User: The target is a YCII-related domain-containing protein, and the binder is an 80-residue minibinder.

Target sequence: MKKFVVLYNAPQSAQSQMAESSPEAAQEGMKAWMEWASRAGNGIVDMGQPLGAGKEVSQSGTSDTTTSVGGYGILQAEDMDGALALLEGHPHLMMPGASIQVYETLDLPGM

Starting binder: MSRVKRARIKSKALLKALESEPTPEVAEALKDVIIELGNPAGPFPYFAVERIMKSPDPKRHLRRFLRTFIEGLEKMEANE

Here is the predicted structure of the unmutated complex.
């Protein structure tokens, strides 16, 4: 099994999204995420966490990030196609403007 | 006992307690259950409880949340 970092991208932060949603919408989101987790089963290594506002550090200093990553997770599958199959019908994708970036983690030789 | 089973048992107890204990205390205990469950705290369960507590009639919404959460845990437990 290979591991994949997933980054949940959206135009609105997870905190902002939850603050603006009704209690009913928040409960439906939870239900959808738990249903996905049940379907994905052992394909989920780490459900992840919501992420707050980010900072970018460079040689020129520190600034707010321009990325819209609001959460992360870790999946496992035999290959990228398997990881992408786990994300079919994922509840995050129902939000307008949302996307999920998927990256295979690389095993370094001798590590 | 699995983390999912433990969370289901605790959540059922909290659903019962909601009818006799102060709602904020039940909400704080439920957030602890969500944390102890490990990492199903993706973007929703923990922050959903916080959103509920800032809304009108948090007891009604928390009752509904608990029923939904328990249902989800039962499904996850069946797939373990």
């Amino acid at each position: 099994m290979k591991k994949f970092v997933v980054l949940y991208n959206a135009p609105q932060s997870a905190q902002s999204q939850m603050a603006e949603s009704s209690p009913e919408a928040a409960q439906e989101g939870m239900k959808a995420w738990m249903e996905w987790a049940s379907r994905a089963g052992n394909g989920i290594v780490d459900m992840g966490q919501p992420l707050g506002a980010g900072k970018e550090v460079s040689q020129s200093g520190t600034s707010d990030t321009t990325t819209s990553v609001g959460g992360y997770g870790i999946l496992q599958a035999e290959d990228m196609d398997g990881a992408l199959a786990l994300l079919e019908g994922h509840p995050h994708l129902m939000m307008p403007g949302a996307s999920i970036q998927v990256y295979e983690t690389l095993d370094l030789p001798g590590m | 006992m699995s983390r999912v089973k433990r969370a289901r048992i605790k959540s059922k107890a909290l659903l019962k307690a909601l009818e006799s204990e102060p709602t904020p205390e039940v909400a704080e205990a439920l957030k602890d259950v969500i944390i102890e469950l490990g990492n199903p705290a993706g973007p929703f369960p923990y922050f959903a409880v916080e959103r509920i507590m800032k809304s009108p009639d948090p007891k009604r919404h928390l009752r509904r949340f608990l029923r939904t959460f328990i249902e989800g845990l039962e499904k996850m437990e069946a797939n373990e």

Where do they meet?

Model: The site is a helical stretch of the target, from Met18 to Ser38, and a neighbouring loop carrying Asp46 and Pro50. The binder faces it mainly with helices 3 and 4. All the structures and outcomes here are computed, by assessing the interfaces of predicted complexes, and none is measured.

User: With the starting binder as the current lead, what does Phe47Asp + His61Glu + Phe69Glu do?

Model: Phe47 rests on target Met18 and Pro50, His61 on target Pro23 and Gln27, and Phe69 on target Met30 and Met34. Predicted affinity falls sharply, and no reliable pose emerges. Three acids probably suit these largely nonpolar surfaces poorly.

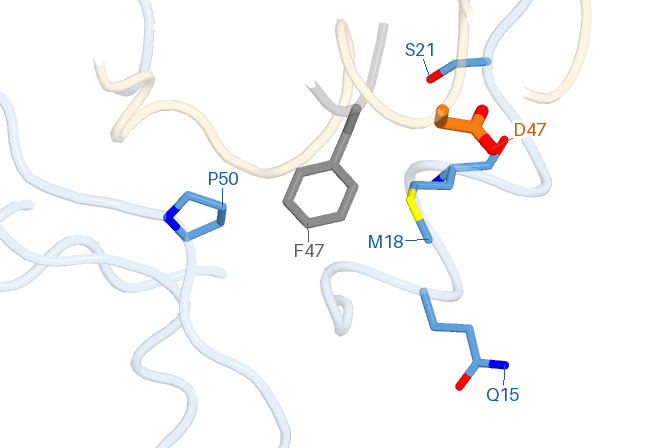
Phe47Asp near target Met18 and Pro50, with the old side chain gray, the new one orange and target residues blue. Each close-up shows one of several predicted models, with close polar atoms joined by dashes; the description keeps to bonds found in a majority of the models.

User: What about Phe69Met + Gly72Leu + Lys75Gln?

Model: In helix 4, Phe69 covers target Met30 and Met34, Gly72 grazes Met34, and Lys75 forms a salt bridge with target Glu35. The mutant ranks worse. Its placement is uncertain, but losing the charge pair or crowding Met34 could contribute.

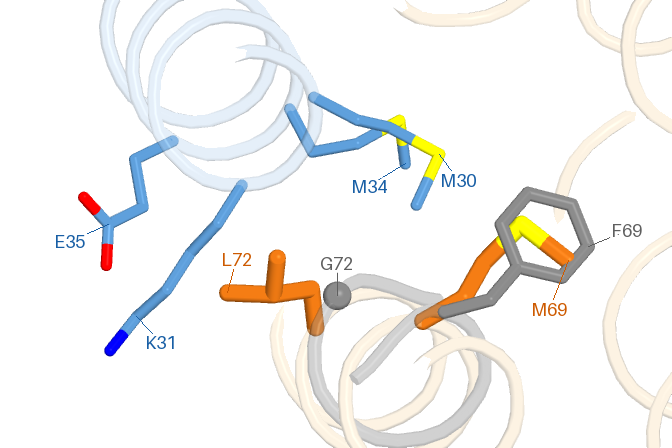
Gly72Leu and Phe69Met beside target Met30, Met34 and Glu35.

User: And Ala41Tyr + Pro43Ile + Met76Lys?

Model: Loop residue Ala41 has no steady partner, Pro43 meets target Pro50, and Met76 meets target Ser38. These edits are predicted to weaken binding greatly. Without a dependable pose, one guess is that proline helps shape the start of helix 3.

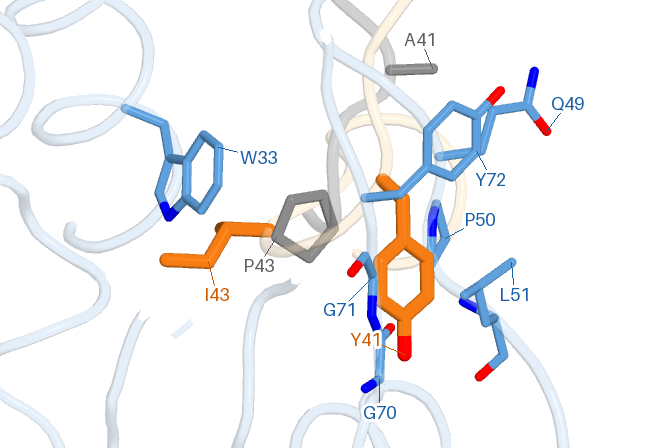
Ala41Tyr and Pro43Ile laid onto the earlier pose, near target Trp33 and Pro50.

User: How does Phe44Trp + Ala48Lys + Phe69Tyr fare?

Model: Phe44 lies against target Trp33, Ala48 brushes target Ala26, and Phe69 contacts target Met30 and Met34. The mutant is predicted to bind more weakly. Its pose is unresolved, though three larger side chains may be hard to accommodate.

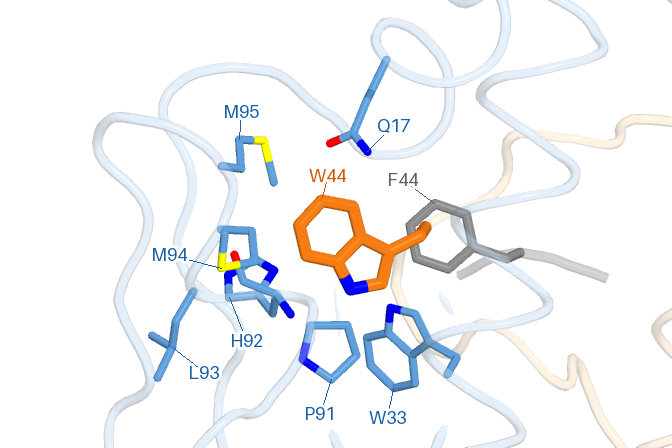
Phe44Trp laid onto the earlier pose, near target Trp33 and Met95.

User: What happens with Gly42Met + Phe44His + Thr68Tyr?

Model: Gly42 skims target Met47 and Gly48, Phe44 touches target Trp33, and Thr68 touches target Met30 and Lys31. Predicted affinity holds about level. The binder shifts, bringing Met42 to target Ala14 and Gly70, His44 to target Pro50, and Tyr68 to target Gln27 and Lys31. Contacts lost elsewhere may offset these gains.

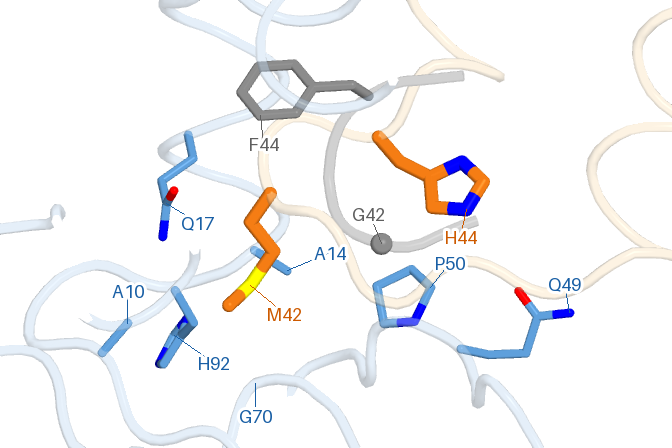
Gly42Met and Phe44His near target Ala14, Pro50 and Gly70, with the old binder laid onto the new pose.

User: And Pro43Trp + Arg51Tyr + Phe65Leu?

Model: Pro43 sits on target Pro50, Arg51 hydrogen-bonds to the backbone of target Ser21, and Phe65 meets target Met30. Predicted affinity falls. No trustworthy pose is available to show which edit is responsible.

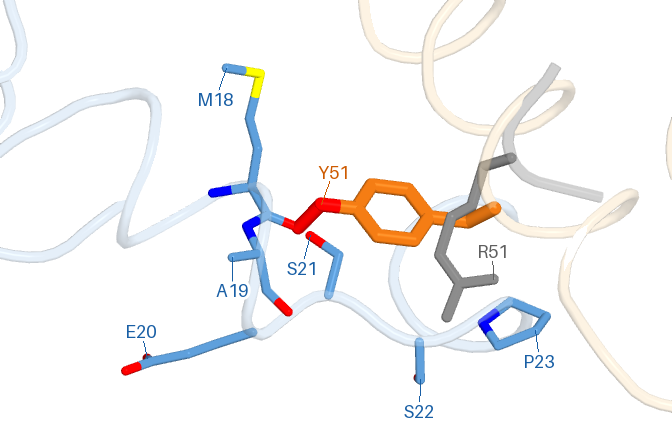
Arg51Tyr beside target Ser21 and Pro23.

User: What of Phe44Leu + Phe65Ile + Leu73Phe?

Model: The original residues contact target Trp33, Met30 and Met34, respectively. This combination ranks worse and cannot be placed reliably. All three positions stay hydrophobic, which suggests that shape matters too.

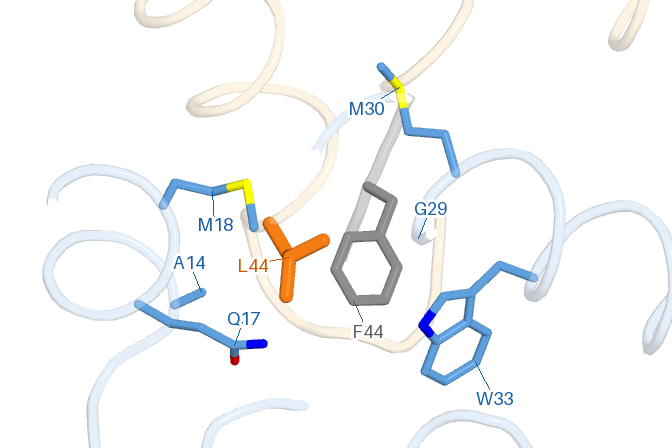
Phe44Leu among target Met18, Met30 and Trp33.

User: What does Ala41Gly + Phe65Leu + Thr68Ile do?

Model: Ala41 has no stable contact, while Phe65 and Thr68 share target Met30, and Thr68 also reaches target Lys31. Predicted affinity rises, making this the current lead. Leu65 and Ile68 keep those contacts and both add target Gln27, while Gly41 grazes target Trp33 and Met47. Aliphatic side chains may fit this helix face well, although Leu65 also appeared in a losing mutant.

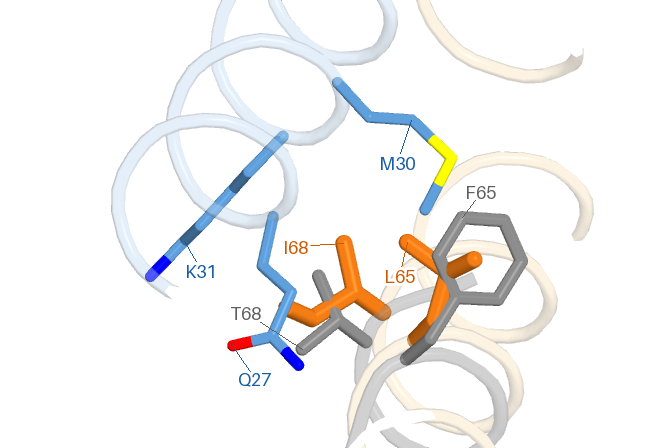
Thr68Ile and Phe65Leu against target Gln27, Met30 and Lys31.

User: From there, what about Phe69Asn + Leu73Lys?

Model: Both original residues cover target Met34, and Phe69 also covers target Met30. The mutant is predicted to bind far more weakly, with no settled pose. Polar side chains are probably poor partners for these methionines.

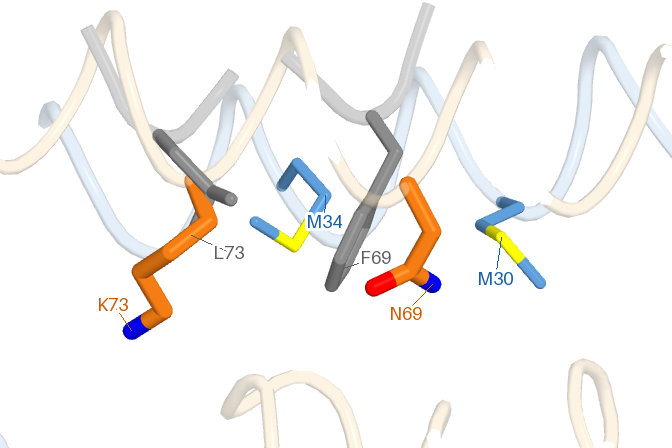
Phe69Asn and Leu73Lys beside target Met30 and Met34.

User: And Asp32Glu + Phe47Trp + Ile52Val?

Model: Asp32, in helix 2, has no steady partner, Phe47 touches target Met18 and Pro50, and Ile52 touches target Gln27. The ranking hardly moves, so the current lead stays. Glu32 remains unengaged, Trp47 meets target Ala14, Gln15 and Met18, and Val52 meets target Pro23, apparently an even trade.

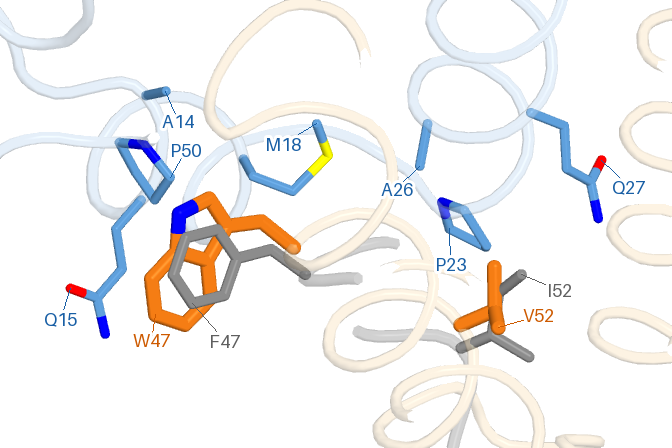
Phe47Trp and Ile52Val near target Ala14, Met18 and Pro23.

User: How about Pro43Phe + Pro45Tyr + His61Trp?

Model: Pro43 lightly touches target Trp33 and Pro50, Pro45 rests on target Met30, and His61 hydrogen-bonds to target Gln27. The edits are predicted to weaken binding. Phe43 and Trp61 gain packing, but Tyr45 scarcely reaches Met30, and binder positions 61 and 64 lose their hydrogen bonds to Gln27. The added bulk may disturb that polar network.

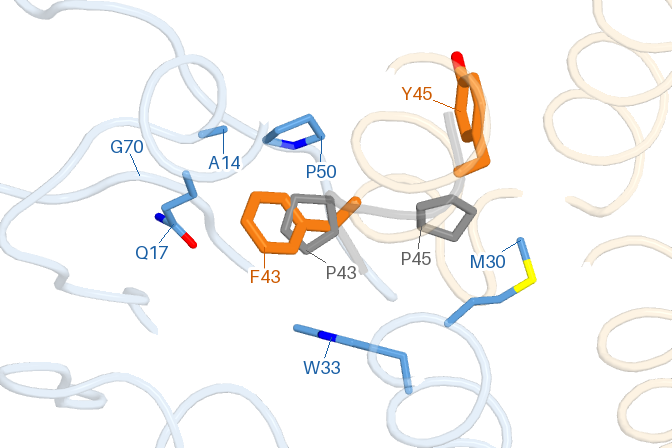
Pro43Phe and Pro45Tyr near target Met30, Trp33 and Pro50.

User: What comes of Asn39Gly + Phe47Glu + Ile52Val?

Model: Asn39 skims the target loop from Met47 to Pro50, Phe47 contacts target Met18 and Pro50, and Ile52 contacts target Gln27. Predicted affinity is essentially unchanged, and the edits are dropped. Gly39 makes only glancing contact, Glu47 retains Pro50, and Val52 meets target Pro23. An aromatic ring at binder position 47 thus seems dispensable here.

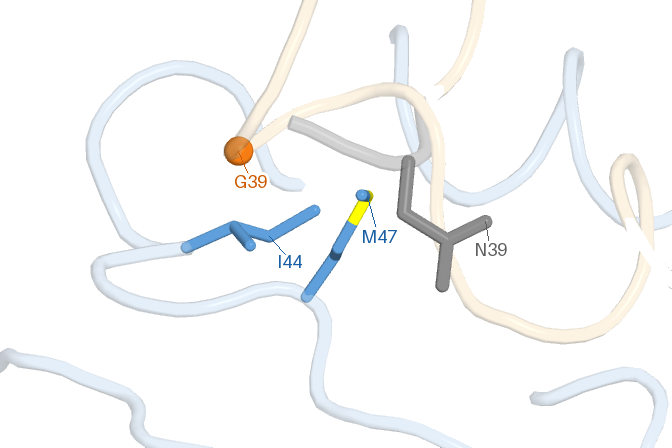
Asn39Gly near target Ile44 and Met47, with the old binder laid onto the new pose.

User: And Val33Thr + Asn39Lys + Phe44Lys?

Model: Val33 has no steady contact, Asn39 skims the target loop, and Phe44 lies on target Met18 and Trp33. This mutant ranks better and becomes the current lead. In a shifted pose, Lys39 meets target Asp46, Lys44 lies along target Met30 and Trp33, and Thr33 stays unengaged. Lysine may help by offering both positive charge and a long hydrocarbon stem, though no edit is isolated.

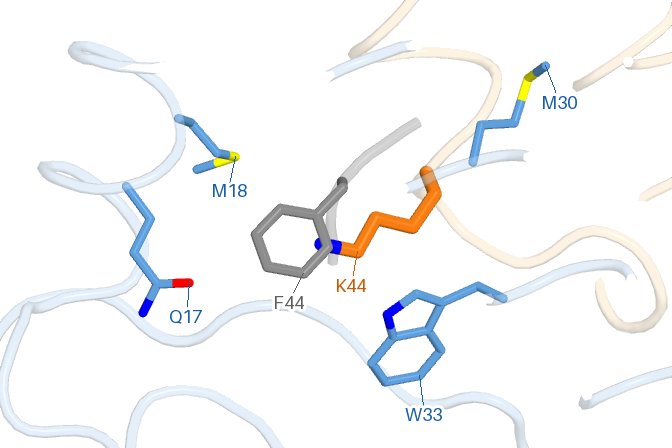
Phe44Lys beside target Met18, Met30 and Trp33.

User: What does Lys39Gly + Arg64Ala do?

Model: Lys39 touches target Asp46, while Arg64 hydrogen-bonds to target Gln27 and pairs with target Glu28. Predicted affinity falls. The binder moves, Gly39 makes a backbone hydrogen bond with target Gly48, and Ala64 hardly reaches Gln27. The new bond probably cannot replace what the long side chains supplied.

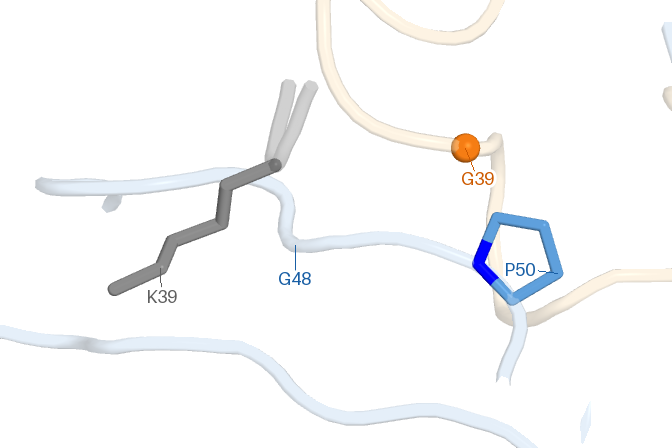
Lys39Gly near target Gly48 and Pro50, with the old binder laid onto the new pose.

User: And Ile52Phe + Arg64Lys + Leu65Ala?

Model: All three original residues contact target Gln27, and they also reach target Pro23, Glu28 and Met30, respectively. The mutant ranks far worse. Its pose is unreliable, so disrupted packing around Gln27 is only a plausible explanation.

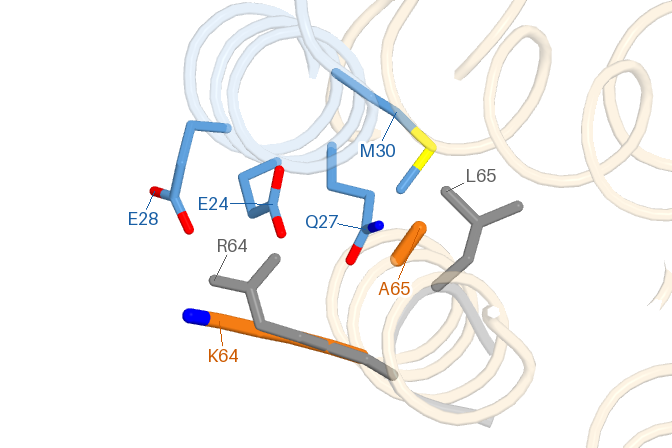
Arg64Lys and Leu65Ala laid onto the earlier pose, near target Gln27, Glu28 and Met30.

User: How does Pro40Phe + Phe47Ile + Arg51His fare?

Model: Pro40 brushes target Ala37 and Met47, and Phe47 spans target Met18 and Pro50. Arg51 bonds to target Ser21 and lies along Ser22, Pro23 and Ala26. Predicted affinity falls steeply. Phe40 adds little, Ile47 keeps only Met18, and His51 bonds to the target backbone at Met18 and Ser21. Lost packing along helix 3 may outweigh the extra hydrogen bond.

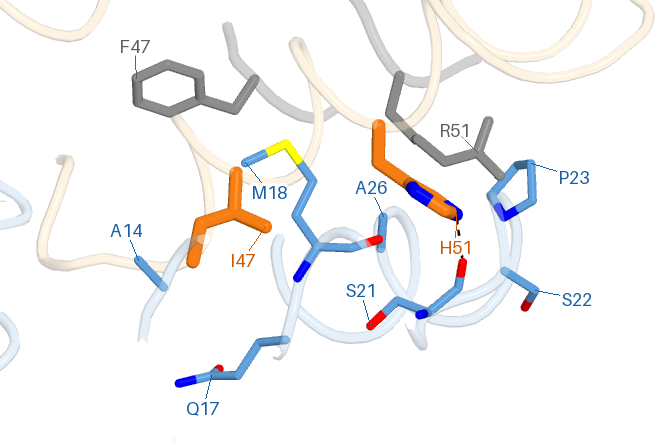
Arg51His and Phe47Ile near target Met18, Ser21 and Pro23.

User: What about Lys39Gly + Lys44Phe + Pro45Ile?

Model: Lys39 meets target Asp46, Lys44 meets target Met30 and Trp33, and Pro45 also touches Met30. The mutant is predicted to bind more weakly. The pose shifts, Gly39 loses Asp46, Phe44 turns to target Met18 and Met95, and Ile45 meets target Gly29 and Met30. This fits a role for the lysines, though replacing proline may also matter.

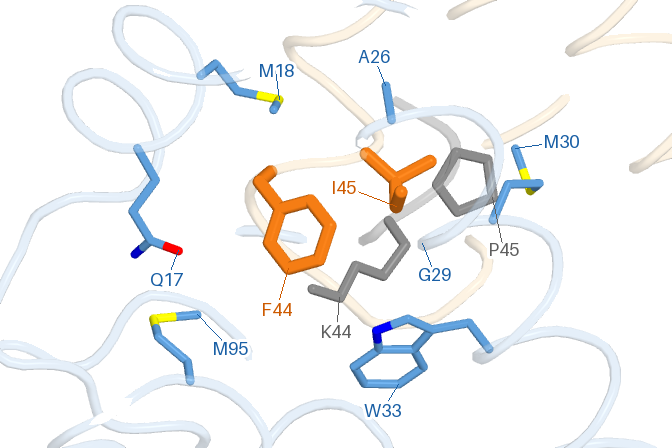
Lys44Phe and Pro45Ile near target Met18, Met30 and Met95, with the old binder laid onto the new pose.

User: And His61Asp + Leu65Phe + Asn79Glu?

Model: His61 contacts target Pro23 and Gln27, Leu65 contacts target Gln27 and Met30, and Asn79 hydrogen-bonds to target Ser38. These edits are predicted to weaken binding severely. Asp61 sits close to target Glu24, Phe65 keeps only Met30, and Glu79 loses the bonds to Ser38. Charge repulsion and missing hydrogen bonds are likely contributors.

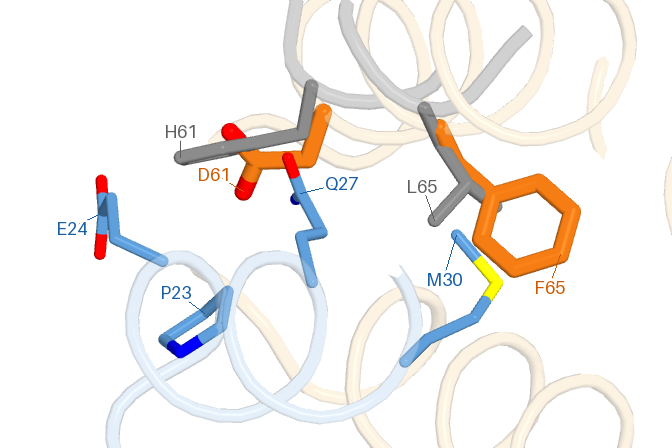
His61Asp and Leu65Phe near target Glu24, Gln27 and Met30.

User: What does Phe47Trp + Ser55Val do?

Model: Phe47 rests on target Met18 and Pro50, and loop residue Ser55 on target Pro23. The mutant is predicted to bind more tightly and becomes the current lead. Trp47 lies on Met18, Val55 stays on Pro23, and binder Met76 gains target Met34. Valine may suit the nonpolar proline ring better than serine does. Trp47 also appeared in a neutral mutant, so its share is unclear.

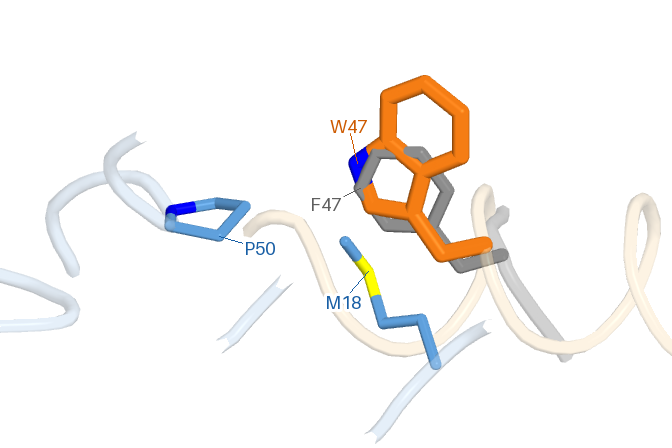
Phe47Trp beside target Met18 and Pro50.

User: Which design is best overall, and what does this target want?

Model: The current lead ranks far better than the start and has a confidently predicted interface. It carries Val33Thr + Asn39Lys + Ala41Gly + Phe44Lys + Phe47Trp + Ser55Val + Phe65Leu + Thr68Ile.

Final binder: MSRVKRARIKSKALLKALESEPTPEVAEALKDTIIELGKPGGPKPYWAVERIMKVPDPKRHLRRLLRIFIEGLEKMEANE

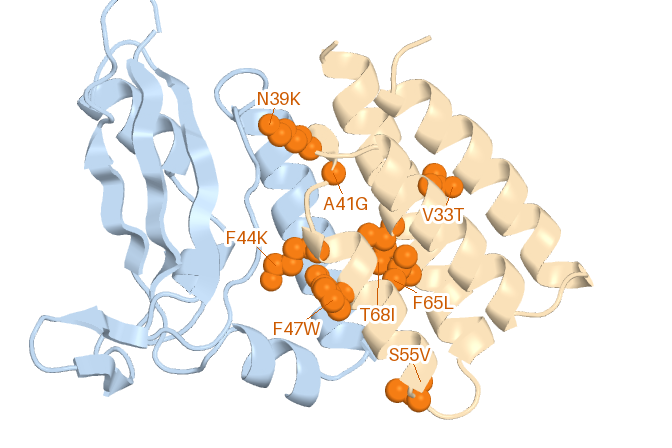
The final complex, with the target pale blue, the binder pale orange and side chains that differ from the start as orange spheres.

The predictions favor a hydrophobic face on helix 4, with Leu65 and Ile68 over target Met30, and Phe69, Leu73 and Met76 over target Met34. Nonpolar packing continues with binder Pro43 on target Pro50, Pro45 on target Met30, Trp47 on target Met18, and Ile52 and Val55 on target Pro23.

Around that core, they favor matched polar side chains: Arg51 for the backbone of target Ser21, His61 and Arg64 for target Gln27, Lys75 for target Glu35, and Asn79 for target Ser38. Binder Lys39 suits target Asp46, and Lys44 suits target Met30 and Trp33.

Because the edits came in groups, each single preference is an inference. The predictions argue against an acid at binder position 61, polar replacements at 69 and 73, trimming 64 or 65 to alanine, and bulky substitutes for the prolines at 43 and 45.